Designing a minibinder against a Porphyromonas SprT-like protein

The site on this SprT-like domain-containing protein from Porphyromonas poses a mixed chemical problem. An exposed strand edge offers backbone hydrogen bonds, greasy side chains lie among lysines and arginines, and a cluster of histidines sits nearby. A binder must cover the nonpolar surface while accommodating its polar neighbours. All structures and outcomes here are computed by a model, not measured.

Target sequence: MIITTDILAERFEEYNKLYFDDELPTPDFFLLKSYSKLGMFRFIEIPSRRKIKYVKILISCYYDWTEEQLRSVLVHEMIHYYVERNYFHNGQPQHGELFTNKMNELNEKYDLNITVVTDIDKFKVAKGSPILPRIAAFFTTLRY

Starting binder, 77 residues: DEEDEEEEALLRRLSRLLDEEDFFNYDGDDDVVIELDADSPAGRAMRILIRRIGRLRVRAYAFDGKGPTLLTVTPKQ

Folding the sequences together gives this model.
Amino acid sequence: MIITTDILAERFEEYNKLYFDDELPTPDFFLLKSYSKLGMFRFIEIPSRRKIKYVKILISCYYDWTEEQLRSVLVHEMIHYYVERNYFHNGQPQHGELFTNKMNELNEKYDLNITVVTDIDKFKVAKGSPILPRIAAFFTTLRY
Amino acid sequence: DEEDEEEEALLRRLSRLLDEEDFFNYDGDDDVVIELDADSPAGRAMRILIRRIGRLRVRAYAFDGKGPTLLTVTPKQ
């Protein structure tokens, strides 16, 4: 599957209803141009108001995703959204107890395979995706 | 806790400026603090927002398969 932002929004809406009681407000979706990162969860935090704003979920477009792979990574980012939205935590690691407890709940209840770590080599590179180190070297050479 | 229009416009602008920047393209596996130049458009917007509403953090969790990486963006002091 070659992802688009429309596919991400559709899958987010589906998983939000199935796994998060439809509680998560729809974020902005972006295609991440990265071989090293599968996904990213980004936000602006306002501690004095106990609020996050301009929430964004990014998923790499350099891979040809299976449905299972996309669900696993997208729900991983949605767990971050859930934790940051519902628990204004102080000093906890981004994959600490709050994340792990929600992940284990979803995996047990819905038989999911959400993980903190995964092997990126298991992901198939999308046809026509550039090799990131070669692109970076190319742009650096052009500046000569 | 009602936000004014000027504050929301600045937050929206900061969000757009951060979307256009490639500094979240970090390949390390350690947590990192990214400092914005005070004279950059994003740095100026962030400083104004901090003066109006107090502490403000731009944060990201990058998933690289090895473990969590937290990226935090702050204005340079």
């Amino acid at each position: 599957m070659i992802i688009t932002t429309d596919i991400l929004a559709e899958r987010f809406e589906e998983y939000n209803k199935l796994y998060f009681d439809d509680e998560l407000p729809t974020p902005d979706f972006f295609l991440l141009k990265s071989y090293s990162k599968l996904g990213m969860f980004r936000f602006i935090e306002i501690p004095s108001r106990r609020k996050i704003k301009y929430v964004k979920i990014l998923i790499s477009c350099y891979y040809d995703w299976t449905e299972e792979q996309l669900r696993s990574v997208l729900v991983h980012e949605m767990i971050h959204y859930y934790v940051e939205r519902n628990y204004f935590h102080n000093g906890q690691p981004q994959h600490g107890e709050l994340f792990t407890n929600k992940m284990n709940e979803l995996n047990e209840k819905y038989d999911l395979n959400i993980t903190v770590v995964t092997d990126i080599d298991k992901f198939k590179v999308a046809k026509g995706s550039p090799i990131l180190p070669r692109i970076a070297a190319f742009f650096t050479t052009l500046r000569y | 806790d009602e936000e004014d229009e000027e504050e929301e416009a600045l937050l929206r602008r900061l969000s757009r400026l951060l979307d256009e920047e490639d500094f979240f393209n970090y390949d390390g596996d350690d947590d990192v603090v990214i400092e914005l130049d005070a004279d950059s458009p994003a740095g100026r917007a962030m400083r104004i927002l901090i003066r109006r509403i107090g502490r403000l953090r731009v944060r990201a969790y990058a998933f690289d398969g090895k473990g969590p990486t937290l990226l935090t963006v702050t204005p340079k002091q």

Every swap is in the binder. Each variant is made from, and compared with, the best design so far, called the parent.

What does Y26→Q do in a binder loop?

Prediction: The variant scores about level with the parent, which stays. Tyrosine and glutamine make the same backbone hydrogen bond to target K37, suggesting that the ring contributes little.

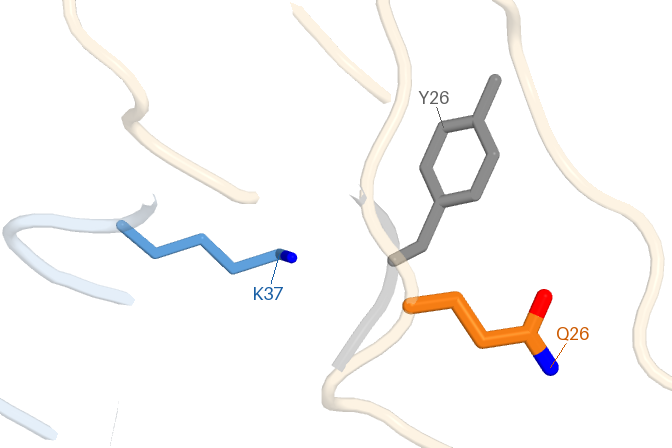
Y26→Q near target K37, with the old side chain gray, the new one orange and target residues blue. Throughout, dashed lines are the polar contacts of just the one model drawn; the text follows the consensus of the predictions, so the two can differ.

What happens when another loop receives G67→F?

Prediction: Binding looks essentially unchanged, and the swap is dropped. Glycine grazes target H95, V116 and V117, while phenylalanine finds no lasting contact. Added hydrophobic bulk apparently gains nothing without a surface to cover.

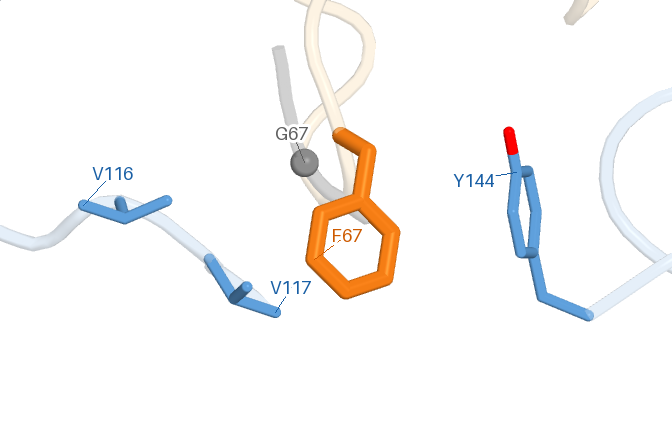
G67→F with target V116, V117 and Y144.

How do R12→A and D19→N fare together in the first helix?

Prediction: The pair diminishes modelled binding and is discarded. Alanine still rests on target Y54, as arginine did. Asparagine stays against target F30 and K56, but trades aspartate's salt bridges to R42 and K56 for a hydrogen bond to R42. Losing an acid between basic residues is a plausible cause, though the swaps are not tested separately.

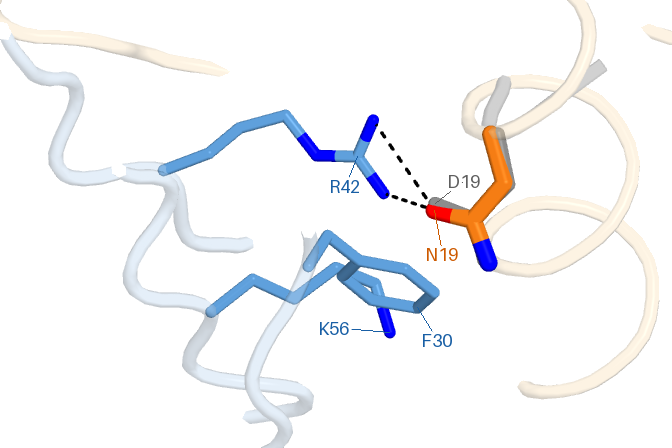
D19→N with target F30, R42 and K56.

What about E3→R with E8→T, in the same helix?

Prediction: The model sees no clear difference, so the parent remains. Neither residue at position 3 holds a steady contact. Threonine gives up E8's salt bridge to target K53 and hydrogen bond to Y54, and only brushes that ring. These exchanges appear dispensable in this pairing.

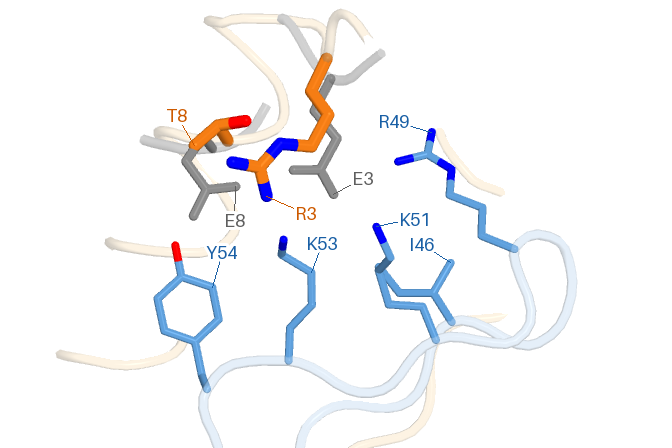
E8→T and E3→R with target I46, R49, K51, K53 and Y54.

And E8→D, which shortens the side chain but keeps its charge?

Prediction: This variant is about as likely to bind as the parent and is set aside. Aspartate preserves the salt bridge to target K53 but no longer reaches Y54. As with threonine, loosening the hold on that tyrosine seems to cost little.

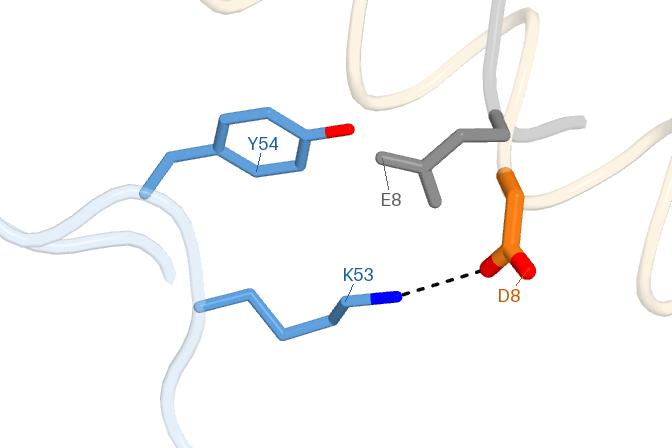
E8→D with target K53 and Y54.

What does P68→D do in the binder's third strand?

Prediction: The variant scores above the parent and replaces it. Proline lies against target Q94 and H95, with a backbone hydrogen bond to Q94. Aspartate keeps these contacts, packs against H80, and hydrogen-bonds to H76, H80 and H95. A small carboxylate can accept hydrogen bonds from histidines, which proline's ring cannot, and this probably outweighs the nearby like charge of target E77.

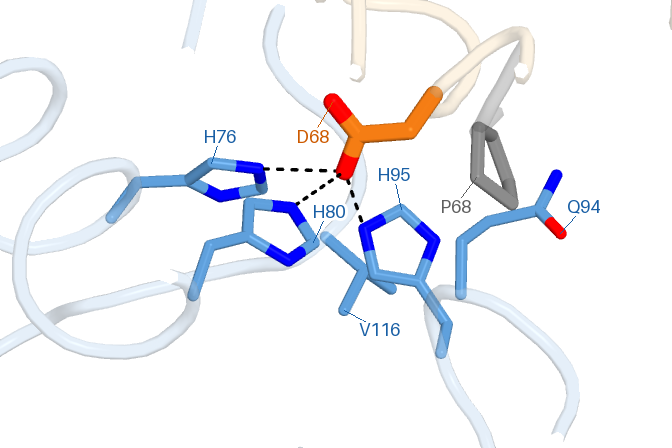
P68→D with target H76, H80, Q94, H95 and V116.

How does the design respond to R59→L, in the second strand, with D64→N, in the following loop?

Prediction: It is more likely to bind, by the model, and both swaps carry forward. Leucine loses arginine's salt bridge to target E45 but retains the backbone pairing and packing with F43. Asparagine, like aspartate, only skims target S36, K37 and I120. Elsewhere, binder Y26 and D27 gain contacts with the target's S36–K37 loop. Leucine may suit the aromatic F43, but either swap could be responsible.

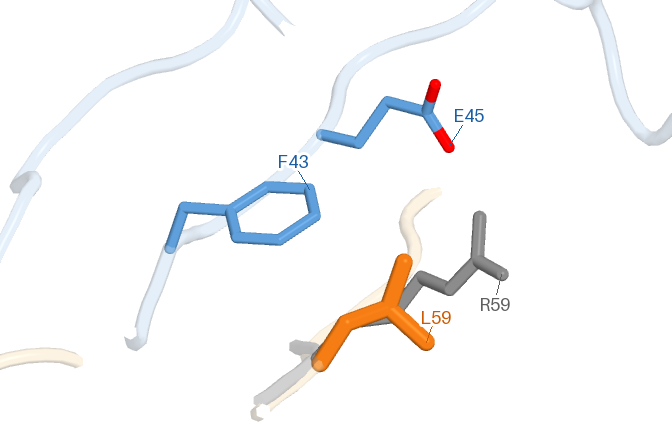
R59→L with target F43 and E45.

What comes of L11→T and L18→M in the first helix?

Prediction: Binding is expected to stay much the same, and neither is kept. Leucine 11 sits against target I46 and Y54, whereas threonine meets I44 and Y54. Methionine at 18 touches target R42 as lightly as leucine does. Position 11 seems able to accommodate a smaller, more polar residue.

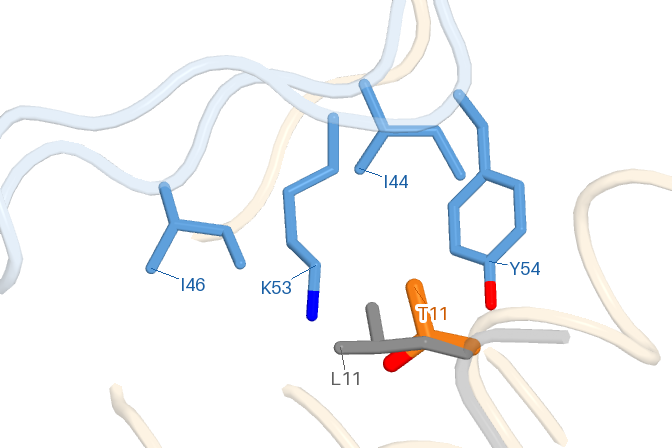
L11→T with target I44, I46, K53 and Y54.

What about I53→L in the second helix, with R55→E just beyond it?

Prediction: Together they boost predicted binding, giving a new parent. Leucine keeps the packing on target I46 and backbone hydrogen bond to S48, but leaves R49. Glutamate rests on target P47, as arginine did. Elsewhere, binder E8 gains packing on target Y54 and binder D29 on Y144, while binder E3 loses its salt bridges. The charge reversal may suit this basic stretch of target, but no new salt bridge appears and neither swap is isolated.

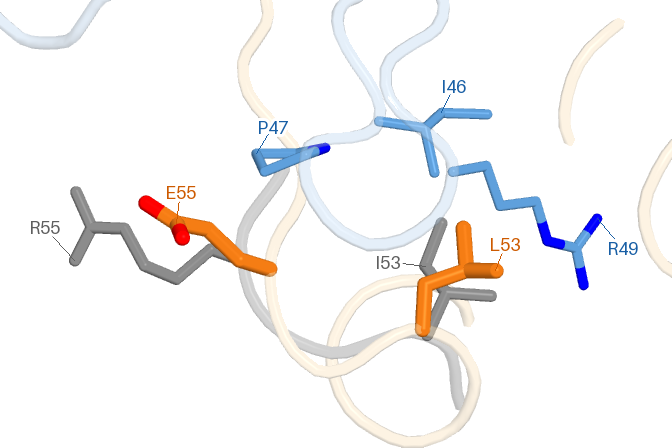
I53→L and R55→E with target I46, P47 and R49.

How do E7→D, in the first helix, and T69→V, in the third strand, affect the design?

Prediction: The variant scores on a par with the parent and is not adopted. The shorter acid loses the salt bridge to target R49, and position 69 has no steady target contact either way. That bridge appears to matter little.

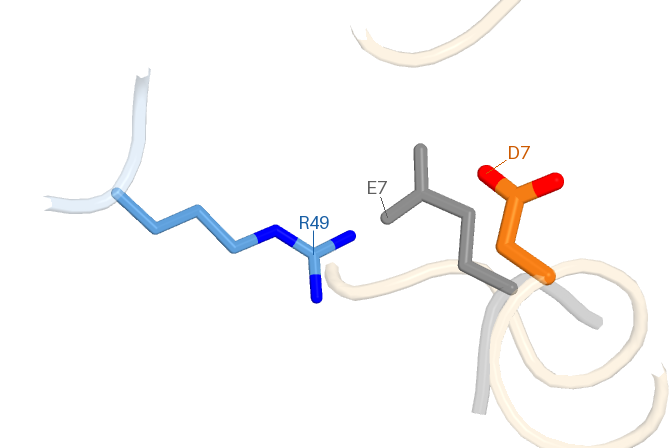
E7→D with target R49.

What happens with R57→Q and F63→L along the second strand?

Prediction: The variant scores far below the parent and is dropped. The model cannot place it reliably, so only the old contacts are known. R57 pairs backbones and forms a salt bridge with target E45, and hydrogen-bonds to the H89 backbone. F63 pairs with target L38 and G39 and nestles among L38, V73, H76, V116 and T118. Losing the charge, underfilling that pocket, or both could explain the fall.

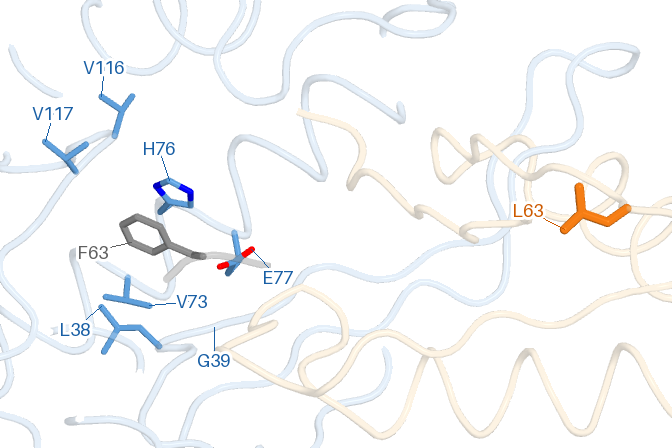
F63→L laid onto the parent's pose, with target L38, G39, V73, H76, E77, V116 and V117.

What does Y61→L do in the middle of that strand?

Prediction: Modelled binding holds about steady, and tyrosine is retained. Leucine keeps the backbone pairing with target F41 and the packing on H80. It loses contact with F43 and the hydrogen bond to E84, meeting P93 and Q94 instead. The new packing may compensate for the old.

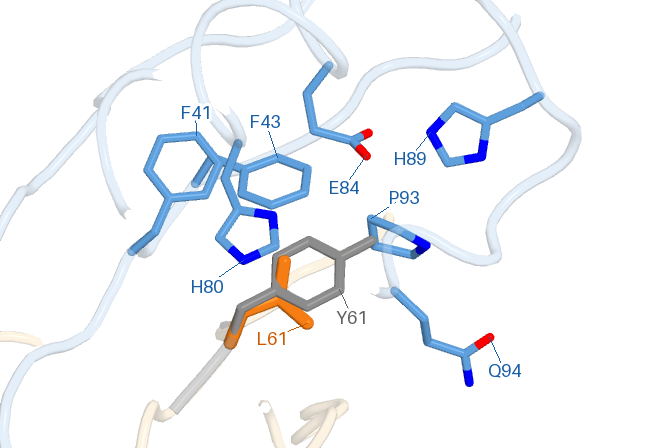
Y61→L with target F41, F43, H80, E84, H89, P93 and Q94.

How about A62→L in the strand, with K66→I in the next loop?

Prediction: This design is much less likely to bind, yields no trustworthy pose and is discarded. In the parent, A62 lies against target K37, while K66 merely grazes V116, V117, T141 and Y144. Leucine may crowd the paired strands, although the loss of lysine could also matter.

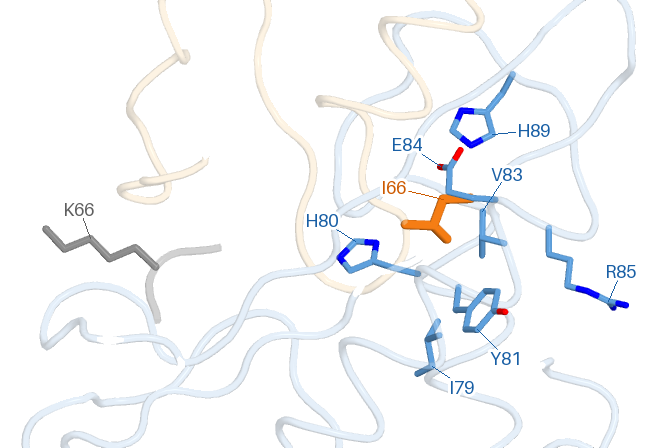
K66→I laid onto the parent's pose, with target I79, H80, Y81, V83, E84, R85 and H89.

What does L18→Y do in the first helix?

Prediction: Tyrosine diminishes computed binding, so leucine stays. Both make only glancing contact with target R42. Small shifts occur elsewhere, including binder D29 leaving target Y144, but the contacts do not clearly explain the decline.

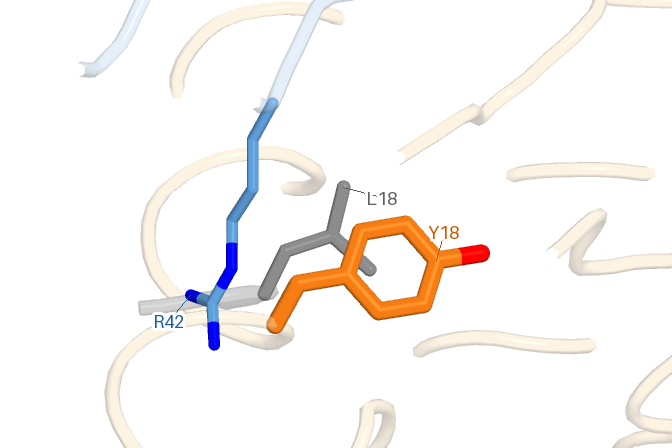
L18→Y with target R42.

What comes of L56→N, just before the second strand, with A62→H?

Prediction: Expected binding drops sharply, no dependable pose emerges, and the parent stands. L56 covers target I44, a greasy partner poorly matched to asparagine. Histidine, like leucine earlier, adds bulk where A62 meets target K37. Crowding at 62 would fit both variants, but each carries another swap.

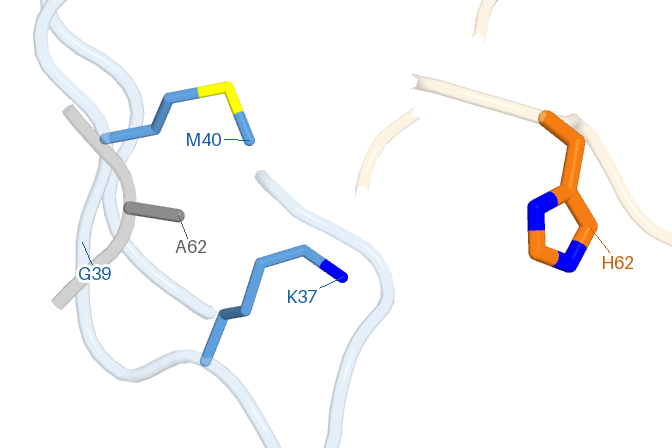
A62→H laid onto the parent's pose, with target K37, G39 and M40.

How do L11→I in the first helix and F63→V in the second strand fare?

Prediction: The pair scores far below the parent, lacks a convincing pose and is rejected. L11 packs against target I46 and Y54, and its earlier replacement by threonine is tolerated. Suspicion therefore falls on valine, probably too small for the pocket that F63 fills beside target L38 and V73. This agrees with the F63→L variant, though neither isolates position 63.

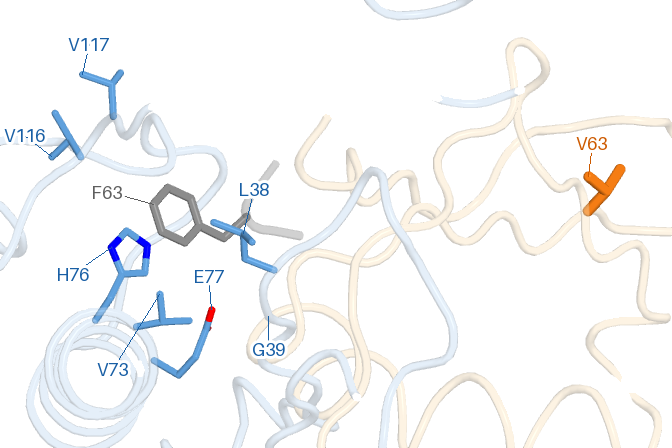
F63→V laid onto the parent's pose, with target L38, G39, V73, H76, E77, V116 and V117.

The best design overall carries I53→L, R55→E, R59→L, D64→N and P68→D. It scores far above the starting binder, and its interface is predicted with confidence.

Final sequence: DEEDEEEEALLRRLSRLLDEEDFFNYDGDDDVVIELDADSPAGRAMRILIRRLGELRVLAYAFNGKGDTLLTVTPKQ

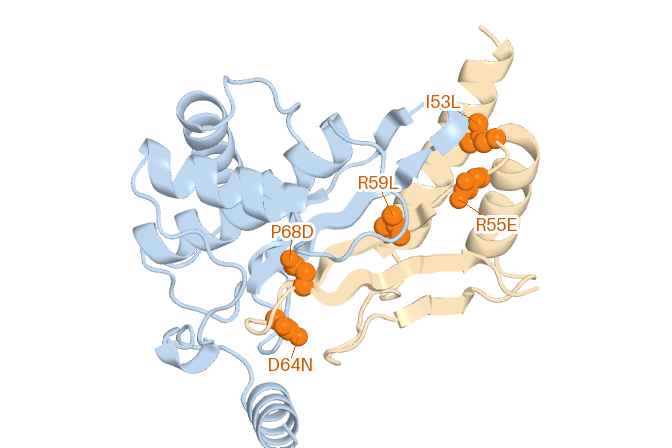
The final complex, with the target pale blue, the binder pale orange and side chains that differ from the start as orange spheres.

What does this target want from a binder? The predictions favor a strand, binder residues 57 to 63, paired with the target's backbone from L38 to E45. Along it they favor arginine at 57 facing target E45, a small residue at 62, and phenylalanine at 63 filling the pocket, all inferred from paired swaps. Leucine at 59 fits against target F43, and 61 takes tyrosine or leucine.

The clearest single gain is aspartate at 68, which in the final model hydrogen-bonds to target H76 and H80. The favored design also keeps an acid at 19 between target R42 and K56, leucines at 53 and 56 against target I46 and I44, and glutamate at 55 and asparagine at 64, whose separate contributions are unknown. Binder positions 7, 8, 11 and 26 appear more forgiving. The predictions argue against tyrosine at 18 and, less certainly, against shrinking F63, enlarging A62, neutralizing D19 or R57, or making position 56 polar.